Biochemist: How does an antibody grip a surface crowded with arginines and lysines, whose charged tips sit on long, greasy stems? That is the problem at this largely helical site on a DUF2116 family Zn-ribbon domain-containing protein.

The target is: MSTEERTCLECDTPLRGRMDQKFCSDQCRNSYHNRMNSDANKLMRNINNALRKNRRILAELNPDGKARVRRDVLARKGFNFNYYTNIYQTKSGTTYYFCYDQGYIISDEKYFTLVKKEEYID

The starting Fv is: VH: EVQLVESGPALVKPTQTLTLTCSFSGFSLSGSLTQDSWIRQPPGKALEWLALILDYGGKIYITYSSSLKTRLTISKDTSKSQVVLTMTNMDPVDTATYYCARAVLFDDDDDGGLALWGRGTLVTVSS VL: QPVLTQPPSASGTPGQRVTISCSGSSSKIAFIYLSWYQQVPGTAPKLLIYGGTKRPSGVPDRFSGSKSATSASLAISGLQSEDEADYYCAADSTVDDDAYVFGGGTKLTVL

Predicted starting complex, target first:
């Protein structure tokens, strides 16, 4: 009684070779790997685009390097609060969030303080 | 094509509460972000912003005109595609055309303004 | 509390360039994403300029905007008779609770 039939991971053609065979041909093996690499690159591209948009929004709202803005101003522009590149916590417990060289601290439920990192290479 | 239509009473007595509804129909231009405002204009006078309701991925943000906030409530009924404004303790100086408007973002969805307006509804407050 | 000040009127003849100013009541007012609206009498306002300088699709390029930290201008070149309308600036100060503050409006007359 067969528990299941082995098939090619790309095209579903039944496999008749060795038990560790995963593809029916070199073409299917290459297509599978090429598709998986493309999906990973798309994911990274989508996240980078969100981070670039966040950076642009922060920079537009903070031309002088420090600004206080309402939280809804960021939301109105479509700022994605789930994405940042890094954080920095001070010894006093203040957390800075950065999208590249543009950052913010959450001052309270209503306001953010925007900050600018002048050195972002090195 | 998105259309906005204001509805509510044309005549309200002093001290009564005004309820206005903005109904949306047609194509929505915004995906997970909508920004809707109420604005009024007394006859022959300037535009005055009243309230904003922002729906960003289901999270609601609300802001009110600082001079009127104790009299205003804005809400959204997504199932009916409606935004509702309530204004308490109406007075003859509140006689105005009331508009609803939707902000539209341009330039990769991070800059814009009030691009979609209803036709307005005149509300007269008198005995 | 924030106030945007516009001249109450402006005028020009066909073909001229006219500017309409918009200024904040104090240096505390940050002009964030200024917008300009045209209102023909009896109609709803129409968005002319967003971000202080940009035109939405369908707005003629003879309309242009400029801005500084606390002031802005709308310019109309090649003035035409259909440009006779009321013009409003609006801004978000980002600090005060008011998401939109409208100027008092400018009535433009084409002579």
């Amino acid at each position: 009684m067969s528990t299941e039939e082995r098939t090619c991971l790309e095209c579903d053609t039944p496999l008749r070779g060795r038990m560790d065979q995963k593809f029916c041909s070199d073409q299917c093996r290459n297509s599978y790997h090429n598709r998986m690499n493309s999906d990973a690159n798309k994911l990274m591209r989508n996240i980078n685009n969100a981070l670039r948009k966040n950076r642009r929004i922060l920079a537009e709202l903070n031309p002088d390097g420090k600004a206080r803005v309402r939280r809804d101003v960021l939301a109105r522009k479509g700022f994605n609060f789930n994405y940042y590149t890094n954080i920095y916590q001070t010894k006093s417990g203040t957390t800075y969030y950065f999208c590249y060289d543009q950052g913010y601290i959450i001052s309270d439920e209503k306001y953010f303080t925007l900050v600018k990192k002048e050195e972002y290479i090195d | 094509e998105v259309q906005l239509v204001e509805s509510g009473p044309a005549l309200v007595k002093p001290t009564q509460t005004l309820t206005l509804t903005c109904s949306f129909s047609g194509f929505s231009l915004s995906g997970s972000l909508t920004q809707d405002s109420w604005i009024r204009q007394p006859p022959g006078k300037a535009l005055e912003w009243l309230a904003l309701i922002l729906d960003y991925g289901g999270k609601i943000y609300i802001t009110y005109s600082s001079s009127l906030k104790t009299r205003l409530t804005i809400s959204k009924d997504t199932s009916k595609s409606q935004v509702v404004l309530t204004m308490t303790n109406m007075d003859p100086v509140d006689t105005a055309t009331y508009y609803c408007a939707r902000a539209v973002l341009f330039d990769d969805d991070d800059d814009g303004g009030l691009a979609l307006w209803g036709r307005g509804t005149l509300v007269t407050v008198s005995s | 509390q924030p106030v945007l000040t516009q001249p109450p009127s402006a005028s020009g003849t066909p073909g001229q360039r006219v500017t309409i100013s918009c200024s904040g009541s104090s240096s505390k007012i940050a002009f964030i994403y200024l917008s300009w609206y045209q209102q023909v009498p009896g109609t709803a306002p129409k968005l002319l300029i967003y971000g202080g300088t940009k035109r939405p699709s369908g707005v003629p390029d003879r309309f242009s905007g400029s801005k500084s930290a606390t002031s802005a201008s709308l310019a109309i070149s090649g003035l035409q008779s259909e440009d006779e309308a009321d013009y409003y600036c609006a801004a978000d100060s980002t600090v005060d609770d008011d998401a939109y503050v409208f100027g008092g409006g400018t009535k433009l007359t084409v002579l």

Structural biologist: The structures and binding outcomes here are all predictions, with no measurements behind them. Numbering is sequential along each chain. Binder residues carry VH or VL, and unlabelled residues are the target's.

Biochemist: Start with G to Y at position 112 of VH, a CDR-H3 residue with no steady target contact. Would the Fv bind better or worse?

Structural biologist: Neither, predicted binding is similar. The tyrosine lies against R76 and hydrogen-bonds to it, but VL D92 loses its salt bridge to R70 and VL I32 leaves L61. These changes may cancel, and the glycine stays.

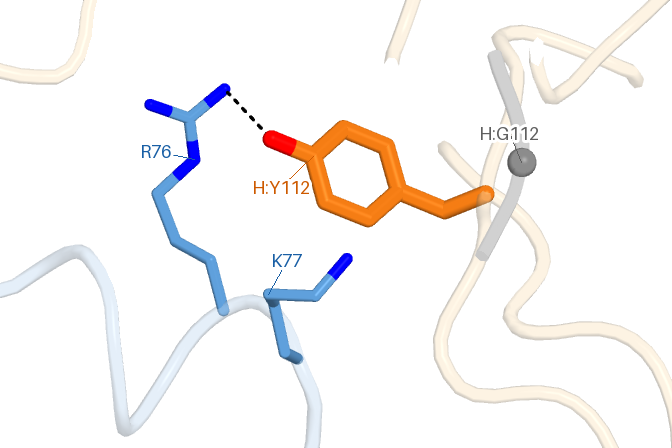
G to Y at VH position 112 near R76 and K77, with the old residue gray, the new orange and the target's blue. Each close-up shows one of several predicted models, with close polar atoms joined by dashes; some don't hold up in repeat predictions, and the text doesn't count them.

Biochemist: VH L33, in CDR-H1, grazes A75, R76 and G78. Is L to I at position 33 predicted to bind more strongly?

Structural biologist: No, more weakly. Isoleucine makes no lasting contact, and hydrogen bonds from VH Y56 to G78 and VH D110 to K77 disappear. Branching nearer the backbone may disturb the neighbouring loops.

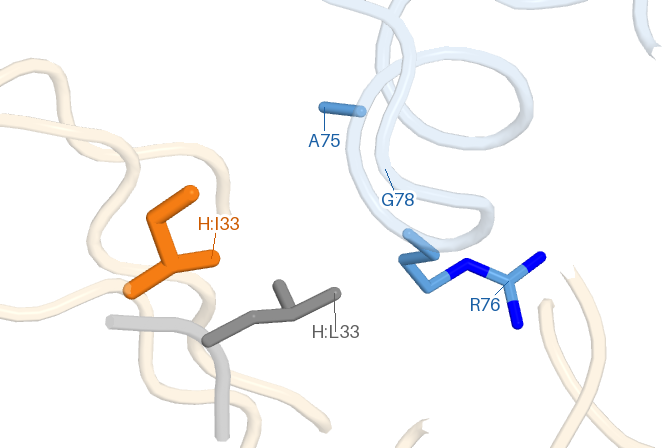
L to I at VH position 33, with target A75, R76 and G78.

Biochemist: VH Y56, in CDR-H2, rests on A75, G78 and F79, hydrogen-bonding to the backbone of the latter two. Does Y to P at position 56 improve on the best design so far?

Structural biologist: No, it is a large predicted step backward, with no reliable bound pose. Proline removes the aromatic ring and hydroxyl, and may also distort the loop.

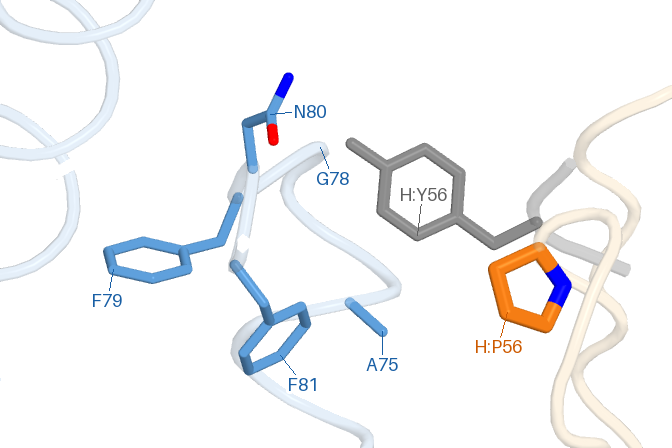
Y to P at VH position 56, with target A75, G78 and F79.

Biochemist: VH D109, in CDR-H3, only brushes K53. Say we put in D to G at position 109. Gain, loss or no real change?

Structural biologist: A predicted gain, and this mutant becomes the best design so far. Glycine itself hardly touches the target, but VH D111 now meets K77, VL D92 forms a salt bridge to K77, and VL I32 reaches E60. VH D110 lets go of I57 and K77. A more flexible loop probably lets the interface resettle.

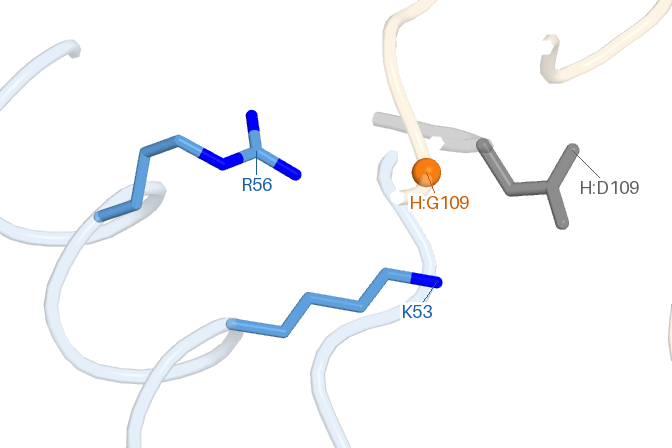
D to G at VH position 109, with target K53 and R56.

Biochemist: VH Y56 still holds A75, G78 and F79. Would binding be better or worse after Y to N at position 56?

Structural biologist: Far worse, by prediction, and no convincing complex emerges. Asparagine can hydrogen-bond, but probably lacks the reach and broad face of tyrosine.

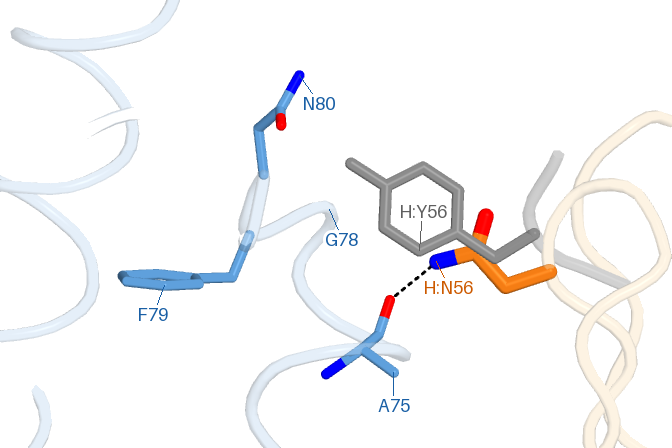
Y to N at VH position 56, with target A75, G78 and F79.

Biochemist: VL D92, in CDR-L3, forms salt bridges with R76 and K77. Is D to A at position 92 expected to strengthen binding?

Structural biologist: No, it is expected to weaken it greatly, and the Fv cannot be placed with confidence. Alanine presumably leaves those positive charges without a partner.

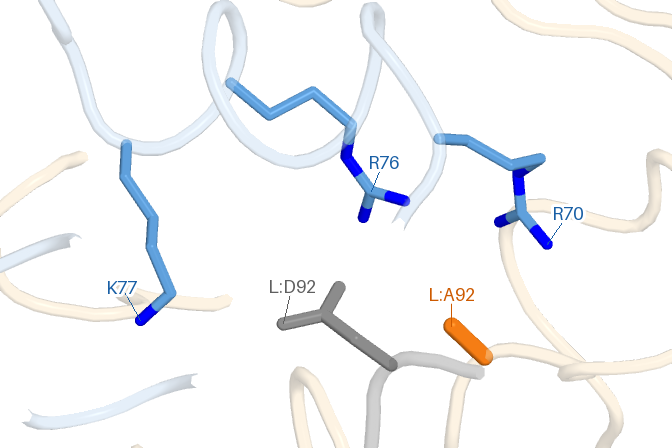
D to A at VL position 92, with target R70, R76 and K77.

Biochemist: In the same loop, the backbone of VL A99 hydrogen-bonds to R76. Is A to P at position 99 an improvement?

Structural biologist: No, a predicted step backward. Proline only skims R76, without that bond, and VL S93 loses its backbone bond to R70. The ring may bend the loop out of register, at a cost that a new salt bridge from VL D97 to R70 does not repay.

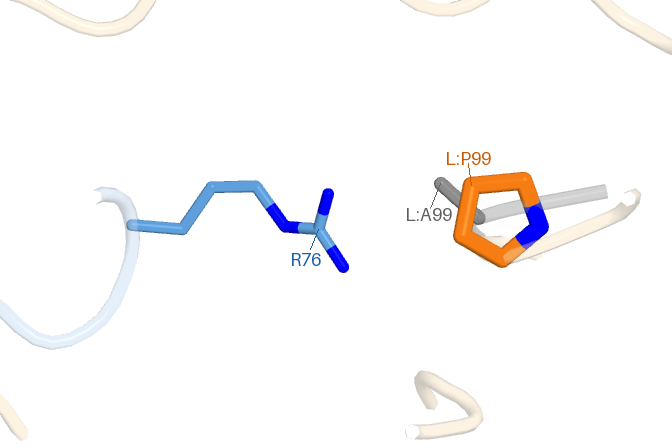
A to P at VL position 99 near target R76, with the old binder laid onto the new pose.

Biochemist: VH Y61, in CDR-H2, lies across R71, D72 and A75. With Y to F at position 61, is there a gain, a loss or no real change?

Structural biologist: No real change in computed binding, so tyrosine stays. Phenylalanine covers the same residues, suggesting that the hydroxyl adds little.

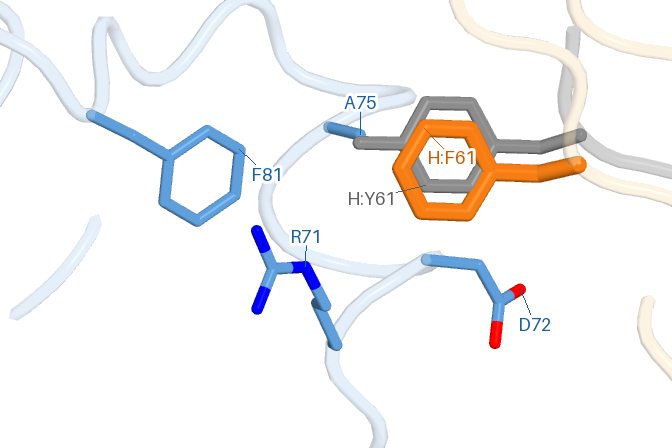
Y to F at VH position 61, with target R71, D72 and A75.

Biochemist: VH G109 lightly touches K53, R56 and K77. Better or worse after G to I at position 109?

Structural biologist: Worse, the prediction says. Isoleucine leans on R56, while the backbone hydrogen bond of VH D108 switches from R56 to K53. With glycine ahead of both aspartate and isoleucine, backbone freedom seems to matter more here than side-chain contact.

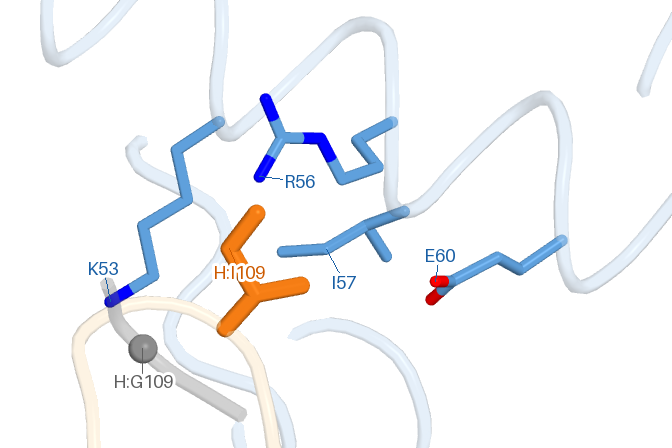
G to I at VH position 109, with target K53, R56, I57 and E60.

Biochemist: VL I32, in CDR-L1, sits against E60. Is the mutant with I to G at position 32 predicted to bind more strongly?

Structural biologist: No, much more weakly. Glycine has no steady contact, and the packing around R76 rearranges, with VH L33 and VH L105 replacing VH Q35 and VH L52. The isoleucine may help support the loops in their binding arrangement.

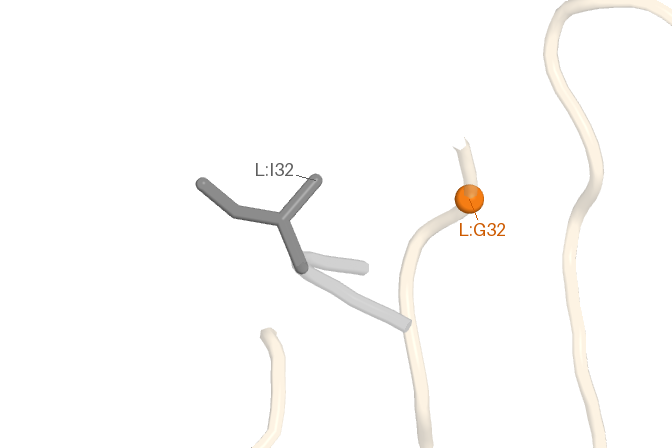
I to G at VL position 32, with the old binder laid onto the new pose.

Biochemist: VH D110, in CDR-H3, currently has no stable hold on the target. Does D to W at position 110 improve on the best design so far?

Structural biologist: No, they are predicted to be roughly equal, and aspartate stays. Tryptophan merely grazes R56, so its large ring probably buries little target surface.

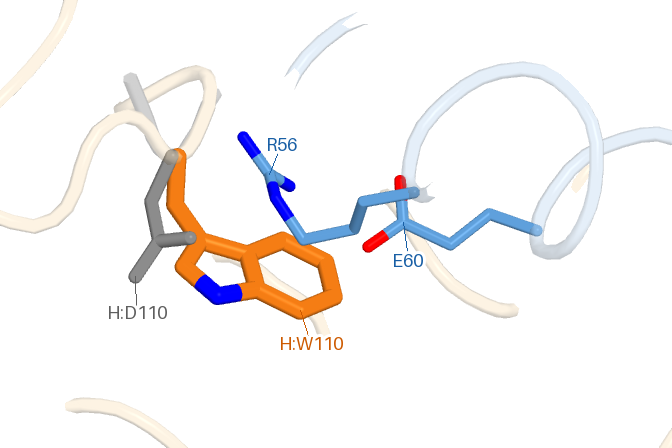
D to W at VH position 110, with target R56 and E60.

Biochemist: VL S93, in CDR-L3, hydrogen-bonds to R70 through its own backbone. Say we introduce S to R at position 93. Gain, loss or neither?

Structural biologist: A modelled loss. The bond is gone, and arginine only brushes R70, V73 and R76. VL V95 also loses its backbone bond to Y111. A bulky positive side chain probably sits badly beside the target's arginines.

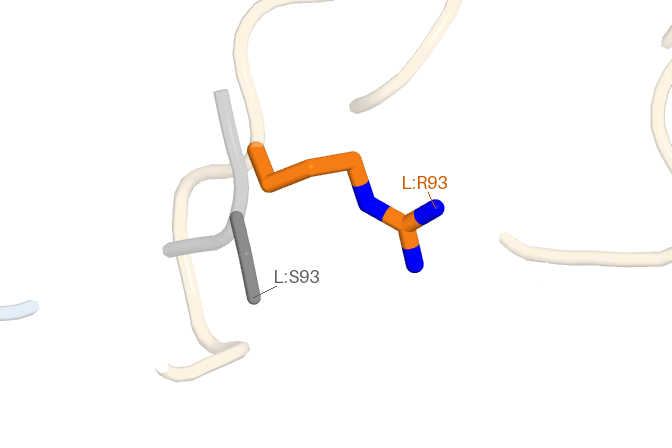
S to R at VL position 93.

Biochemist: Return to VH Y56, on A75, G78 and F79. Would Y to M at position 56 bind better or worse?

Structural biologist: Much worse in the prediction, with no trustworthy pose. Methionine is hydrophobic but cannot reproduce tyrosine's hydrogen bonds. Together with proline and asparagine, it suggests that this spot needs a flat ring with a polar tip.

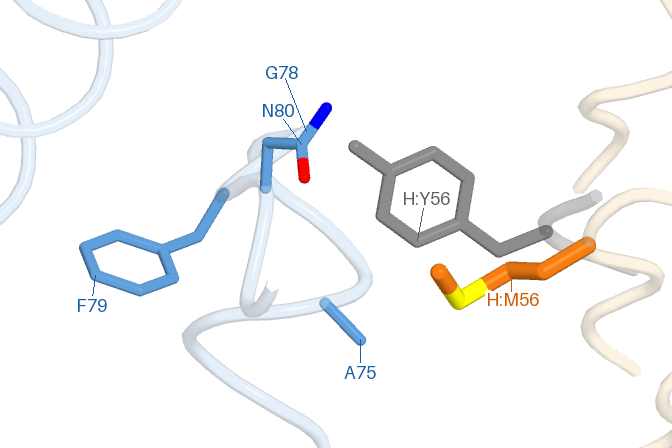
Y to M at VH position 56 near target A75, G78 and F79, with the mutant laid onto the earlier pose.

Biochemist: Its neighbour VH G57 makes no consistent contact. Is G to Q at position 57 predicted to bind more strongly?

Structural biologist: Yes, it appears to, and the mutation is carried forward. Glutamine rests against N80 and hydrogen-bonds both to it and to the backbone of F81. Its amide can donate and accept hydrogen bonds, which likely suits this uncharged edge of the site.

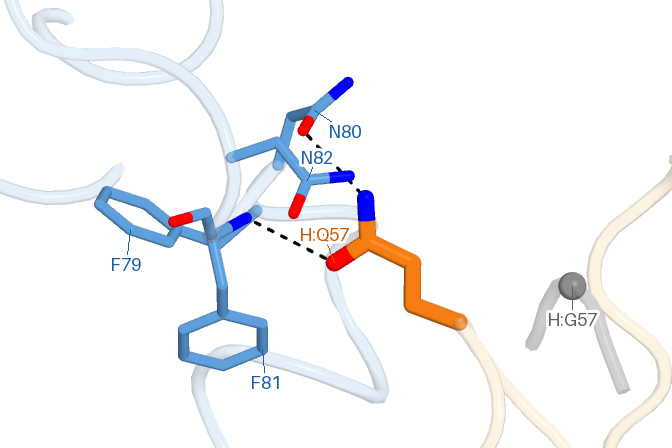
G to Q at VH position 57, with target F79, N80, F81 and N82.

Biochemist: VL D92 still pairs with R76 and K77. Would D to K at position 92 be an improvement?

Structural biologist: No, a large computed step backward, leaving no dependable pose. Lysine probably repels those residues, but since alanine also fares badly, losing the negative charge may be damaging enough.

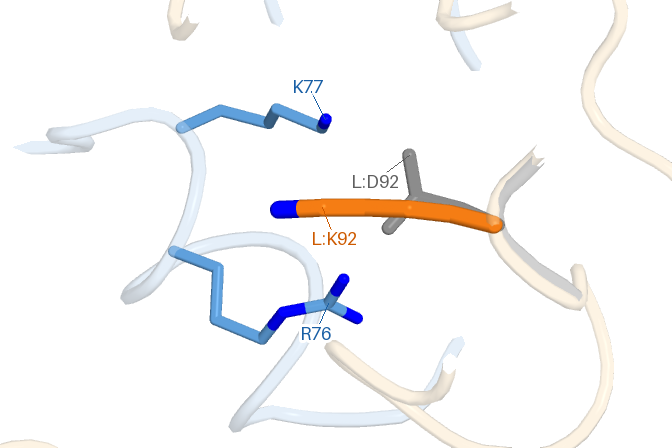
D to K at VL position 92 near target R76 and K77, with the mutant laid onto the earlier pose.

Biochemist: VH L54, in CDR-H2, presses against A75 and R76. Suppose we make L to V at position 54. Gain, loss or no real change?

Structural biologist: A predicted gain, so valine is kept. It retains only the R76 contact, while VH D110 regains I57 and K77 and the VH D108 backbone bonds to K53. VL I32 and VL Y33 release E60. The smaller side chain may let the Fv seat differently, though these exchanges do not clearly explain the gain.

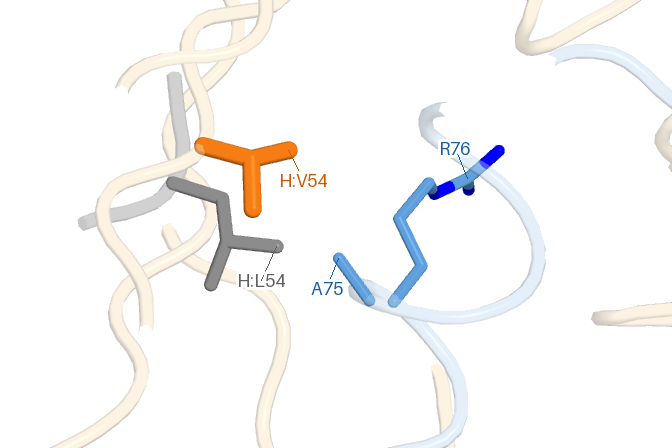
L to V at VH position 54, with target A75 and R76.

Biochemist: VH Y61 still covers R71, D72 and A75. Better or worse after Y to K at position 61?

Structural biologist: Far worse, as modelled, and the binding pose becomes uncertain. Because phenylalanine is tolerated, the likely cause is losing the ring, adding positive charge beside R71, or both.

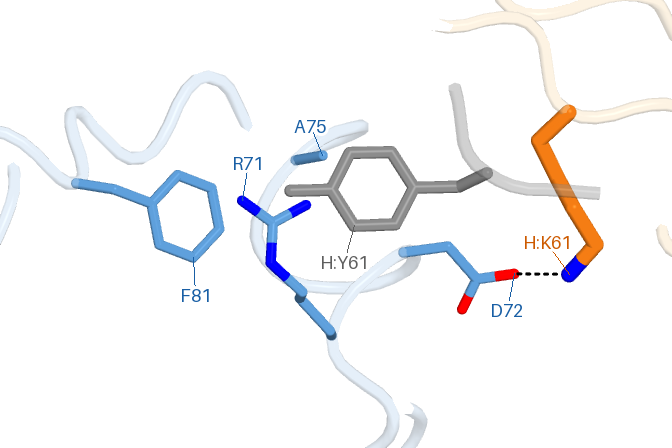
Y to K at VH position 61, with target R71, D72 and A75.

Biochemist: Which design is best overall?

Structural biologist: The one with three VH mutations: D to G at position 109, G to Q at position 57 and L to V at position 54. It is predicted to bind far better than the start, with a confidently modelled interface.

Its sequence is: VH: EVQLVESGPALVKPTQTLTLTCSFSGFSLSGSLTQDSWIRQPPGKALEWLALIVDYQGKIYITYSSSLKTRLTISKDTSKSQVVLTMTNMDPVDTATYYCARAVLFDDGDDGGLALWGRGTLVTVSS VL: QPVLTQPPSASGTPGQRVTISCSGSSSKIAFIYLSWYQQVPGTAPKLLIYGGTKRPSGVPDRFSGSKSATSASLAISGLQSEDEADYYCAADSTVDDDAYVFGGGTKLTVL

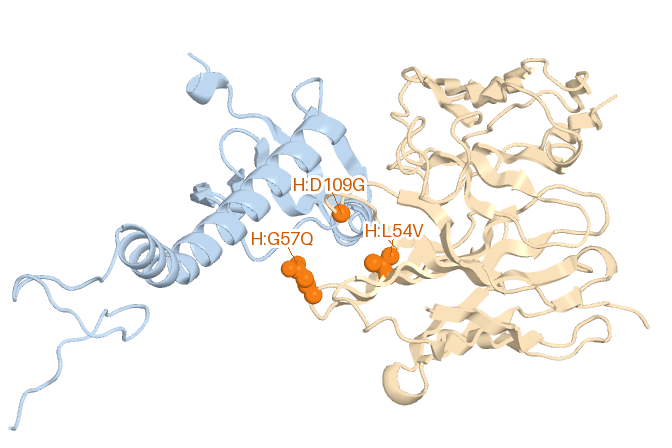
The final complex, with the target pale blue, the binder pale orange and the side chains that differ from the start as orange spheres.

Biochemist: So what does this target want from a binder?

Structural biologist: The predictions favor surrounding R76 with both packing and polar partners. VH L52, VH V54 and VL Y33 lie against it, while VH Q35, VL Y100 and the VL A99 backbone supply hydrogen bonds. VL D92 provides the negative charge, pairing with R70 and R76 in the final design.

In VH, they favor tyrosine at 56 for the G78 and F79 backbone, glutamine at 57 for N80 and F81, an aromatic ring at 61, compact valine at 54 and flexible glycine at 109. VH L33 and VL I32 are best retained despite their modest contacts.

They argue against positive side chains at VL 92, VL 93 and VH 61, and against proline at VH 56 or VL 99. Adding large aromatics at VH 110 or VH 112 brings no predicted benefit.